Researcher: The target is the ligand-binding domain of an AsnC/Lrp transcription regulator from a Lokiarchaeota archaeon. The binder is a nanobody, numbered sequentially.

Target: MKLIIINIKMTECYIFLKIQTGFVEDAVLKLKEMEEVSEANVVTGSIDAIVKVQGDDIQMISNVILKRIHRIDGIERTSTHFIVPL

Starting binder: QVQLVESGGGSVQAGGSLRLSCAASGSISRFNYMAWFRQAPGKGREGVAVIKKDGSTADAVKGRFTISQDNAKNTLYLQMNSLKPEDTAMYYCAADRVDFGDDYAFDPDMYLYWGQGTQVTVSS

A model of the two together, with the target as the first chain:
């Protein structure tokens, strides 16, 4: 017997951001303005911010949402980590 | 604002070679990725070769093309060898400042800066 859980849920990911010194506050404010960004936080350590993003699927996040994030002034590196449901 | 201008395209017989150049209006050392893409009529843009800031490269043409850069001249190159008729396309130089990860290196949607293209035509 195969249990099929068909759940129309948004695809979610965390994006770890390196942001140029002097741009962190403005970049995070712009990230918070995006409807697809559910959380955006400045953090300590080797990265500057972590955002949680939701979209319709992996392709929407990769082709649309990341492209919009990349255009925010000061973004130097992004690392995208899709959430694996357990 | 960065401008990219390709040159070196032209017509060549199959088996021949061409070298494409992409001159940048500013320092290319600030880019994390530079790449060559190509587009045949009626098709989407496809990645051909990518070079990263650390000098590492990858290609999608089984080693026939070599991407390289000269930071002093702010120029990206594509050496195209053993050309085939299926290599006929408009070739585009692309660049981006963000280190968006290698899984996206051949994804044209990740690149912000683009040249106007140079035509390469390979006759049999």

Where is the site?

Modeller: The binder's CDR3 loop lies across a target helix, including Ser62, Leu66 and His70, and a strand, Glu76 to Thr80. All structures here are modelled, so every effect on binding is a prediction.

Researcher: Consider binder Tyr104 to His. The tyrosine hydrogen-bonds to target Ser62 and rests against Leu66. Does predicted binding rise, fall or hold?

Modeller: It falls, and no reliable pose emerges. A smaller, more polar ring probably covers Leu66 poorly.

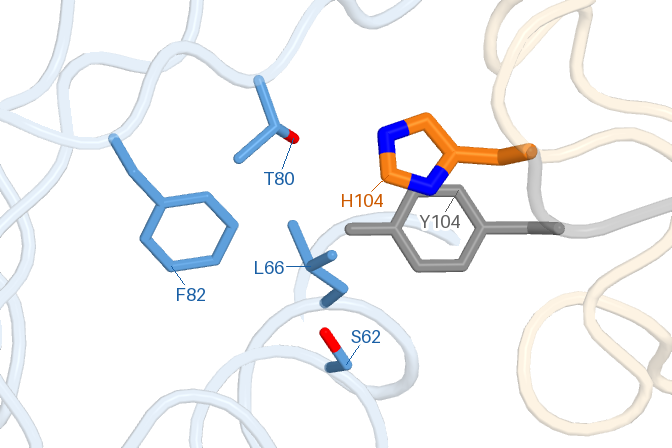
Tyr104 to His near target Ser62 and Leu66, with the old side chain gray, the new orange and target residues blue. Only one of the repeated predictions is pictured each time, with dashes for its possible hydrogen bonds; the text counts only contacts that most of the models share.

Researcher: Binder Met110 grazes target Ser62, Leu66 and His70. Characterise the predicted outcome of Met110 to His.

Modeller: Greatly impaired binding, with an uncertain pose. Polar histidine may be unwelcome beside Leu66.

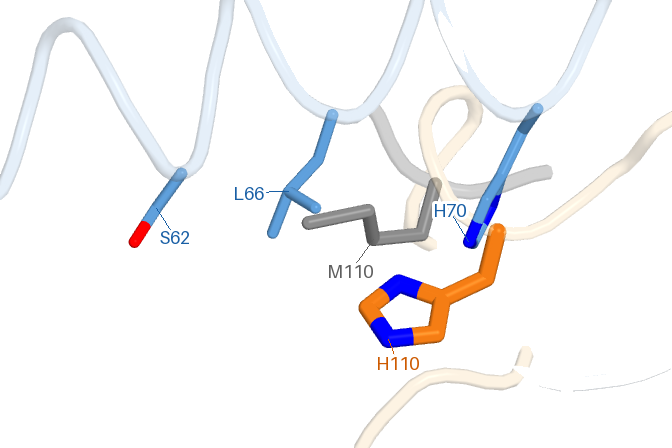
Met110 to His near target Ser62, Leu66 and His70.

Researcher: Binder Arg97 and Gly101 brush the target strand, and Leu112 contacts target Arg71. Are Arg97 to Leu, Gly101 to Ile and Leu112 to Phe together expected to increase affinity?

Modeller: No, a large decrease is expected. Without a dependable pose, no single substitution can be blamed.

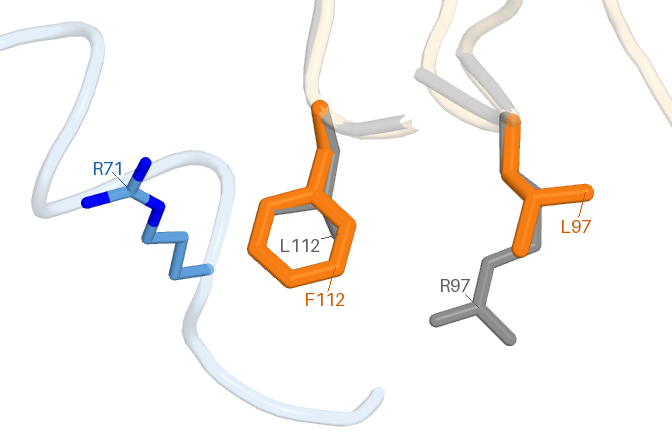
Leu112 to Phe and Arg97 to Leu, overlaid near target Arg71.

Researcher: Binder Asp99 pairs its backbone with target Glu76 and Thr78 and salt-bridges Arg77. Label Asp99 to Lys, Tyr104 to His and Met110 to Leu together: beneficial, detrimental or neutral?

Modeller: Predicted to be very detrimental, with no clear placement. Lysine could repel Arg77, though His104 already hurts alone.

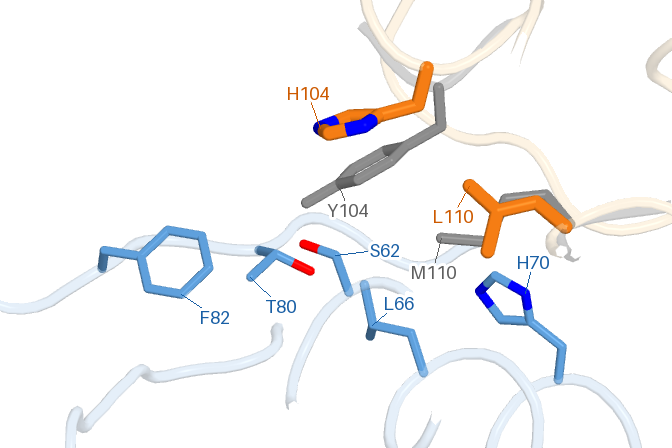
Met110 to Leu and Tyr104 to His, overlaid near target Ser62, Leu66 and His70.

Researcher: Judge Asp99 to Asn, Gly101 to Ser and Tyr104 to Leu, at binder positions facing target Arg77, Thr78 and Leu66 respectively. Does modelled binding drop?

Modeller: Yes, steeply, and the pose is unresolved. Losing the charge or the ring could each contribute.

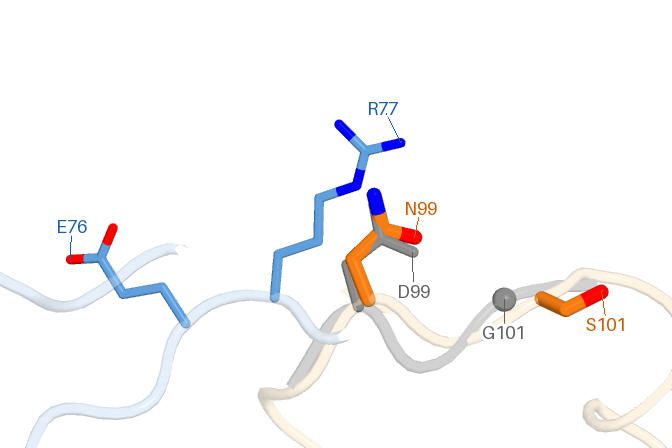
Asp99 to Asn and Gly101 to Ser, overlaid near target Glu76 and Arg77.

Researcher: Binder Ala58, in CDR2, has no stable contact, while Arg97 and Met110 touch lightly. Do Ala58 to Arg, Arg97 to Lys and Met110 to Ile give better predicted affinity than the current lead?

Modeller: No, about equal, so the starting design stays. Ile110 settles against target Leu66 and His70, Lys97 skims Glu76, and Arg58 finds no partner. Keeping similar chemistry at the interface may explain the tolerance.

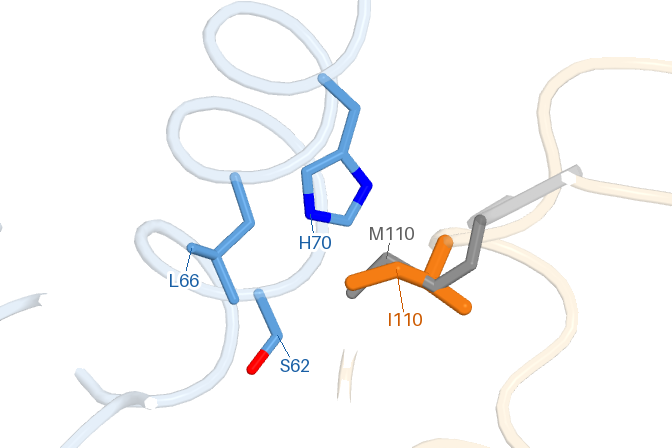
Met110 to Ile near target Ser62, Leu66 and His70.

Researcher: Consider Met110 to Phe, at that loose contact with the target helix. Does it raise, lower or preserve predicted binding?

Modeller: It raises it, making this the current lead. Phe110 lies against target Leu66, binder Asp109 gains contact with Ser62 and Asn63, and binder Leu112 with Lys67. The hydrophobic ring probably helps seat the loop.

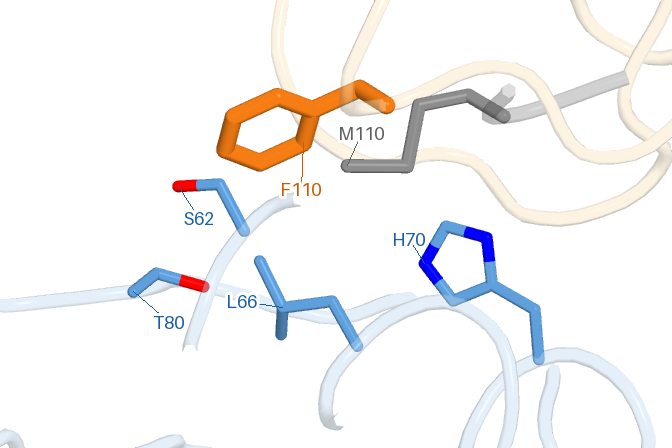
Met110 to Phe near target Ser62, Leu66 and His70.

Researcher: Binder Tyr104 now hydrogen-bonds to target Thr80's backbone, and Leu112 leans on Lys67 and Arg71. What is predicted for Tyr104 to Met with Leu112 to Glu?

Modeller: Impaired binding. Met104 has no lasting contact and Glu112 hardly reaches Arg71. Binder Asp96 and Asp109 gain salt bridges to the helix, but these apparently cannot offset the lost packing and hydrogen bonds.

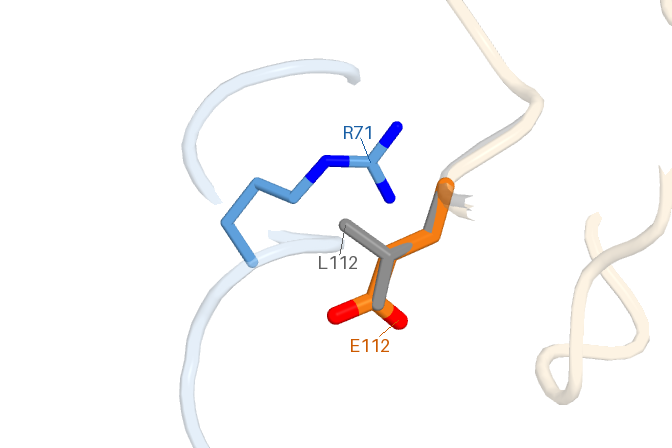
Leu112 to Glu near target Arg71, with the old binder overlaid on the new pose.

Researcher: Is Tyr104 to Ser, replacing that partner of target Thr80, expected to increase affinity?

Modeller: No, a large decrease is expected, with no trustworthy pose. Serine keeps a hydroxyl but probably lacks the ring's reach and bulk.

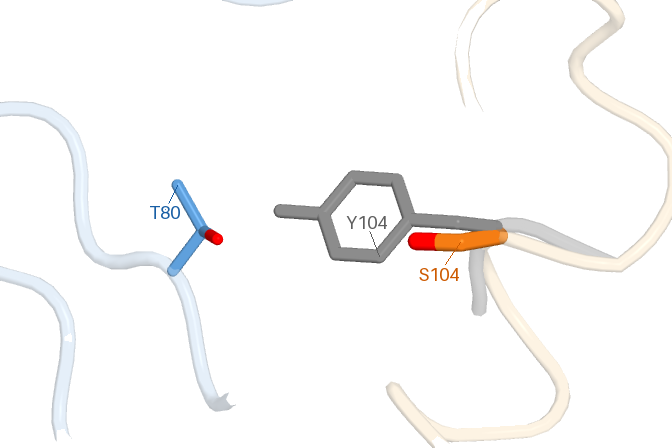
Tyr104 to Ser, overlaid near target Thr80.

Researcher: Binder Gly101 just brushes target Thr78. Which label does Gly101 to Ser earn?

Modeller: Strongly detrimental, by prediction. Serine still only brushes Thr78. Binder Phe110 gains contact with Ser62, while binder Asp96 and Leu112 lose packing on the helix. These shifts hardly explain so large a loss.

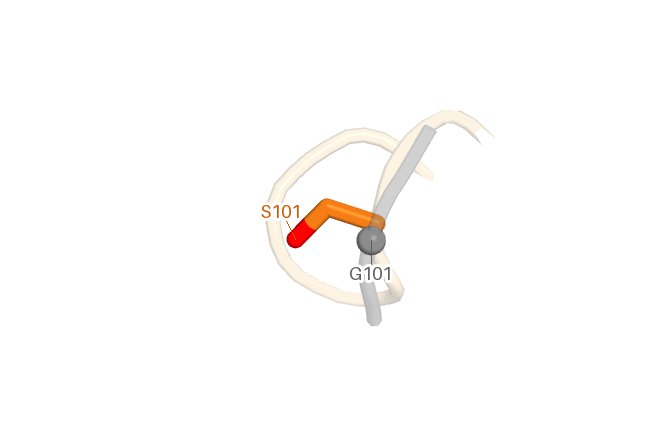
Gly101 to Ser, with no target residue close enough to draw.

Researcher: Binder Tyr104 bonds to target Thr80, Asp107 has no regular partner, and Phe110 rests on Leu66. Judge Tyr104 to Phe, Asp107 to Val and Phe110 to Gly: does modelled binding drop?

Modeller: No, it climbs, and all three carry forward. Phe104 now covers Leu66, which Val107 and Gly110 touch lightly. Binder Asp109 lies against Leu66 and Lys67, and binder Asp96 trades His70 for a salt bridge to Arg71. The loop seems to cover Leu66 another way, though no substitution can be credited individually.

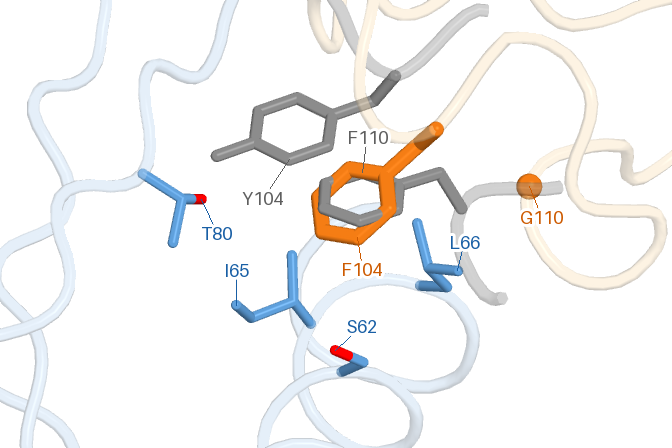
Tyr104 to Phe and Phe110 to Gly near target Ser62, Ile65, Leu66 and Thr80.

Researcher: Binder Gly101 skims target Thr78, and Asp109 salt-bridges Lys67. Do Gly101 to Tyr and Asp109 to Asn improve on the current lead's predicted affinity?

Modeller: No, it is far poorer. Tyr101 meets Arg77 and Ser79, and Asn109 hydrogen-bonds to Asn63, but the salt bridge disappears. That loss, or bulk at 101, may be responsible.

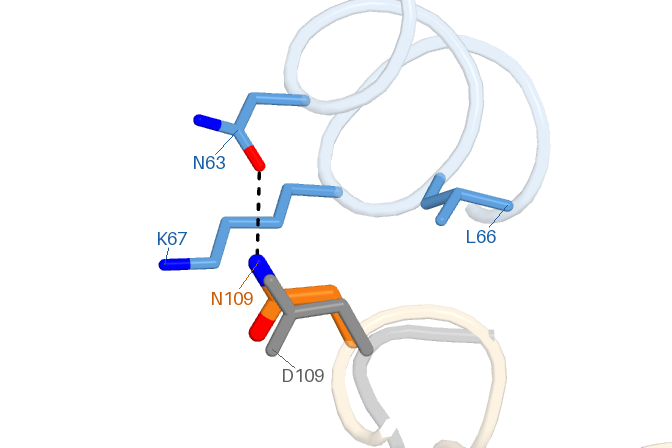
Asp109 to Asn near target Asn63, Leu66 and Lys67.

Researcher: Consider Val98 to Phe, where the binder's valine sits against target His70. Does predicted binding rise, fall or hold?

Modeller: It falls sharply, leaving the pose in doubt. The space between helix and strand may be too tight for a ring.

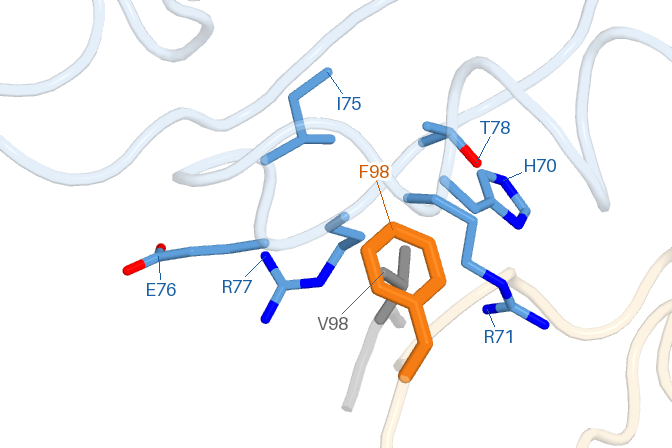
Val98 to Phe near target His70, Ile75 and Arg77.

Researcher: Binder Arg97 now hydrogen-bonds to the backbone of target His70, Ile72 and Ile75, and Gly110 grazes Leu66 and Arg71. Characterise Arg97 to Ile with Gly110 to Arg.

Modeller: Predicted binding is severely impaired, with no settled pose. Isoleucine's side chain cannot make those bonds, and Arg110 could repel Arg71; either might matter.

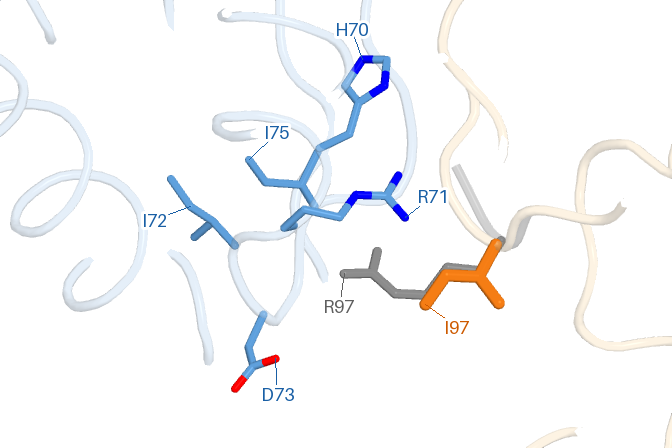
Arg97 to Ile, overlaid near target His70, Ile72 and Ile75.

Researcher: Binder Asp103 has no consistent target contact. Is Asp103 to Leu expected to increase affinity?

Modeller: No, little change is expected, so it is not kept. Leucine reaches target Thr80 and Phe82, while binder Arg97 loses its bonds to His70 and Ile72. The effects may cancel.

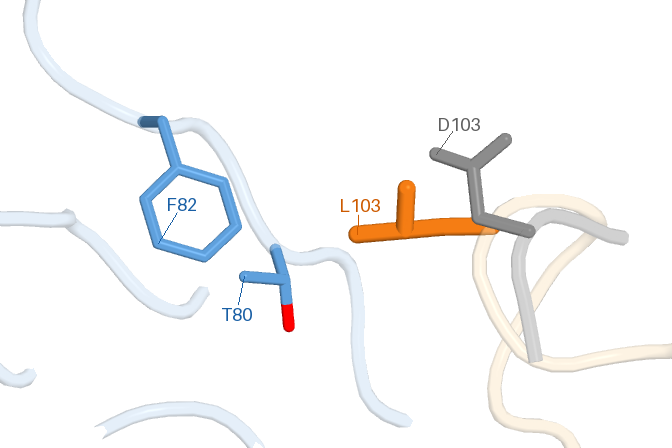
Asp103 to Leu near target Thr80 and Phe82.

Researcher: Choose a label for Val98 to Met, again at the contact with target His70.

Modeller: Highly detrimental, the prediction says. Methionine adds contacts with Ile75, Glu76 and Arg77, but binder Arg97 loses bonds to His70 and Ile72, and binder Leu112 leaves Arg71. Like phenylalanine, it probably crowds the loop out of position.

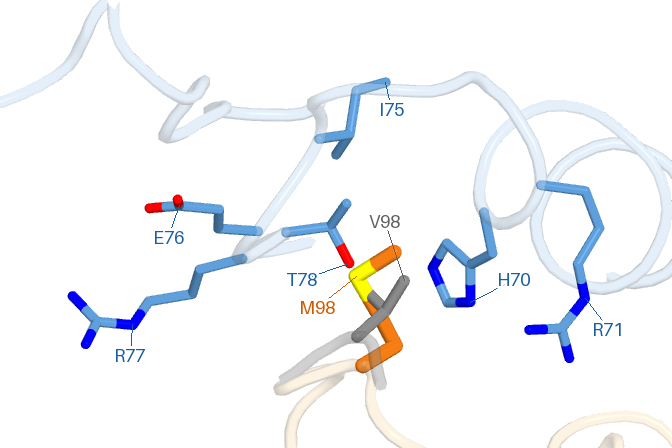
Val98 to Met near target His70, Ile75, Glu76 and Arg77.

Researcher: Binder Gly101 remains at the edge of target Thr78, and Asp103 is unengaged. Judge Gly101 to Ser with Asp103 to Leu: does modelled binding drop?

Modeller: No, it climbs, giving a new current lead. Ser101 pairs backbones with Thr78 and hydrogen-bonds to Thr80's backbone. Leu103 grazes Thr80 and binder Phe104 gains contact there, although binder Arg97 again loses bonds. Leu103 alone is neutral and Ser101 hurts an earlier lead, so serine's benefit seems to depend on its neighbours.

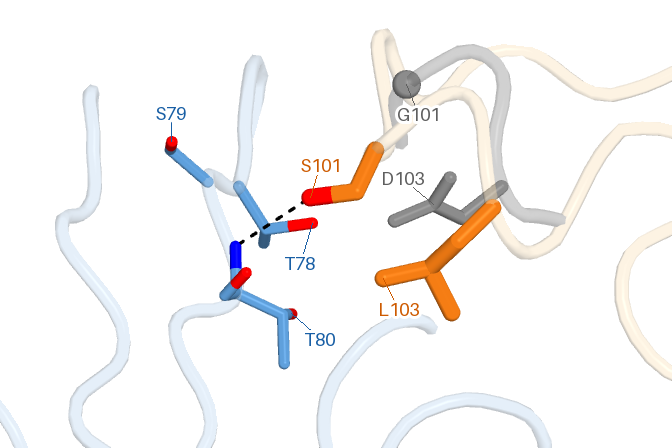
Gly101 to Ser and Asp103 to Leu near target Thr78, Ser79 and Thr80.

Researcher: Binder Asn32, in CDR1, brushes target Glu76, Asp109 salt-bridges Lys67, and Leu112 contacts Arg71. Do Asn32 to Tyr, Asp109 to Asn and Leu112 to Ile give better predicted affinity than the current lead?

Modeller: No, poorer. Tyr32 makes no stable contact, Ile112 keeps Arg71, and Asn109 again swaps the salt bridge for a hydrogen bond to Asn63. The missing charge is a plausible but unisolated cause.

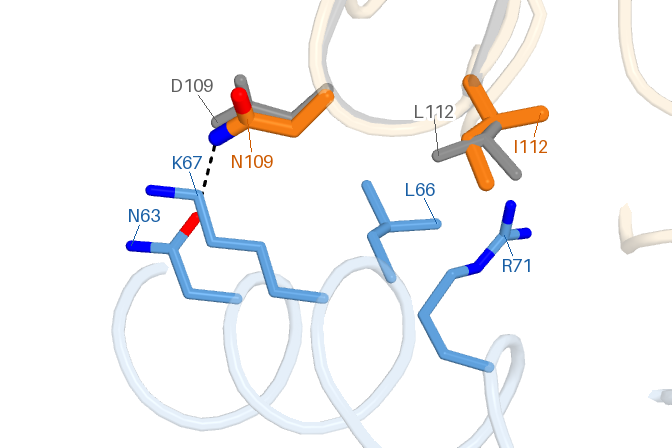
Asp109 to Asn and Leu112 to Ile near target Asn63, Lys67 and Arg71.

Researcher: Binder Ser101 bonds to the target strand, and Phe104 nestles among Ser62, Ile65, Leu66 and Thr80. Do Ser101 to His and Phe104 to Val raise, lower or preserve predicted binding?

Modeller: They lower it greatly, and no convincing pose remains. Histidine may crowd the strand, and valine may underfill the ring's space.

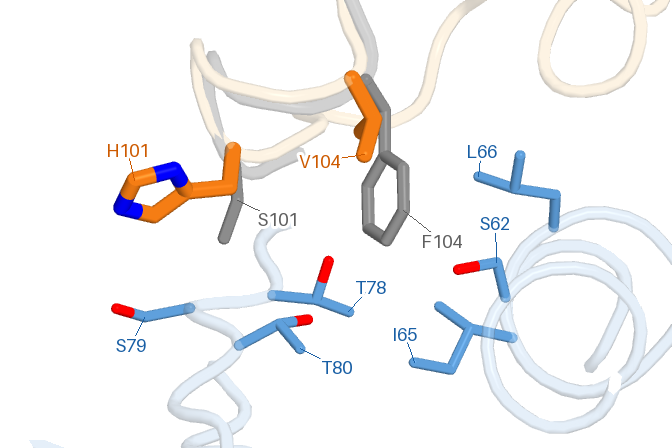
Phe104 to Val and Ser101 to His, overlaid near target Ile65, Leu66, Thr78 and Thr80.

Researcher: Which design is best overall?

Modeller: The one carrying Ser101, Leu103, Phe104, Val107 and Gly110. Its predicted binding far exceeds the starting design's, and its interface is modelled with confidence.

Final binder: QVQLVESGGGSVQAGGSLRLSCAASGSISRFNYMAWFRQAPGKGREGVAVIKKDGSTADAVKGRFTISQDNAKNTLYLQMNSLKPEDTAMYYCAADRVDFSDLFAFVPDGYLYWGQGTQVTVSS

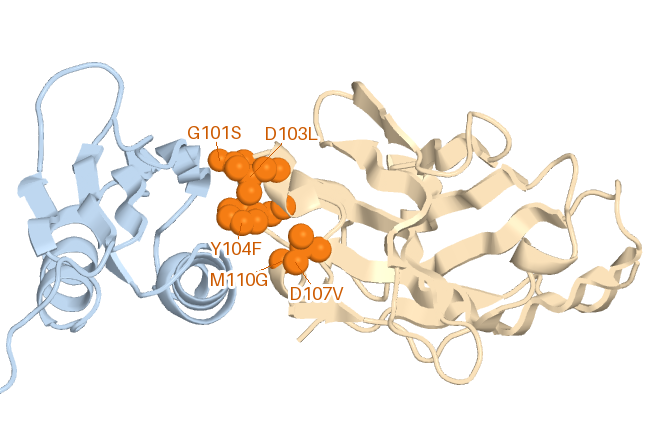
The final complex, with the target pale blue, the binder pale orange and changed side chains as orange spheres.

Researcher: What does this target want from a binder?

Modeller: The predictions favor a CDR3 that pairs with the target strand while covering the helix. Binder Asp99 and Ser101 supply the strand hydrogen bonds, though serine helps only in the later loop. Phe104 fills the patch around target Ile65 and Leu66, assisted by Val107. Compact Val98 and aromatic Phe100 contact target His70, and Leu112 rests on Arg71. Acidic Asp96 and Asp109 complement target Arg71 and Lys67.

The predictions disfavor enlarging binder position 98, giving 104 a smaller or non-aromatic side chain, and putting histidine at 110. Bulk at 101 and loss of charge at 99 or 109 also look unfavorable, though they appear only alongside other substitutions.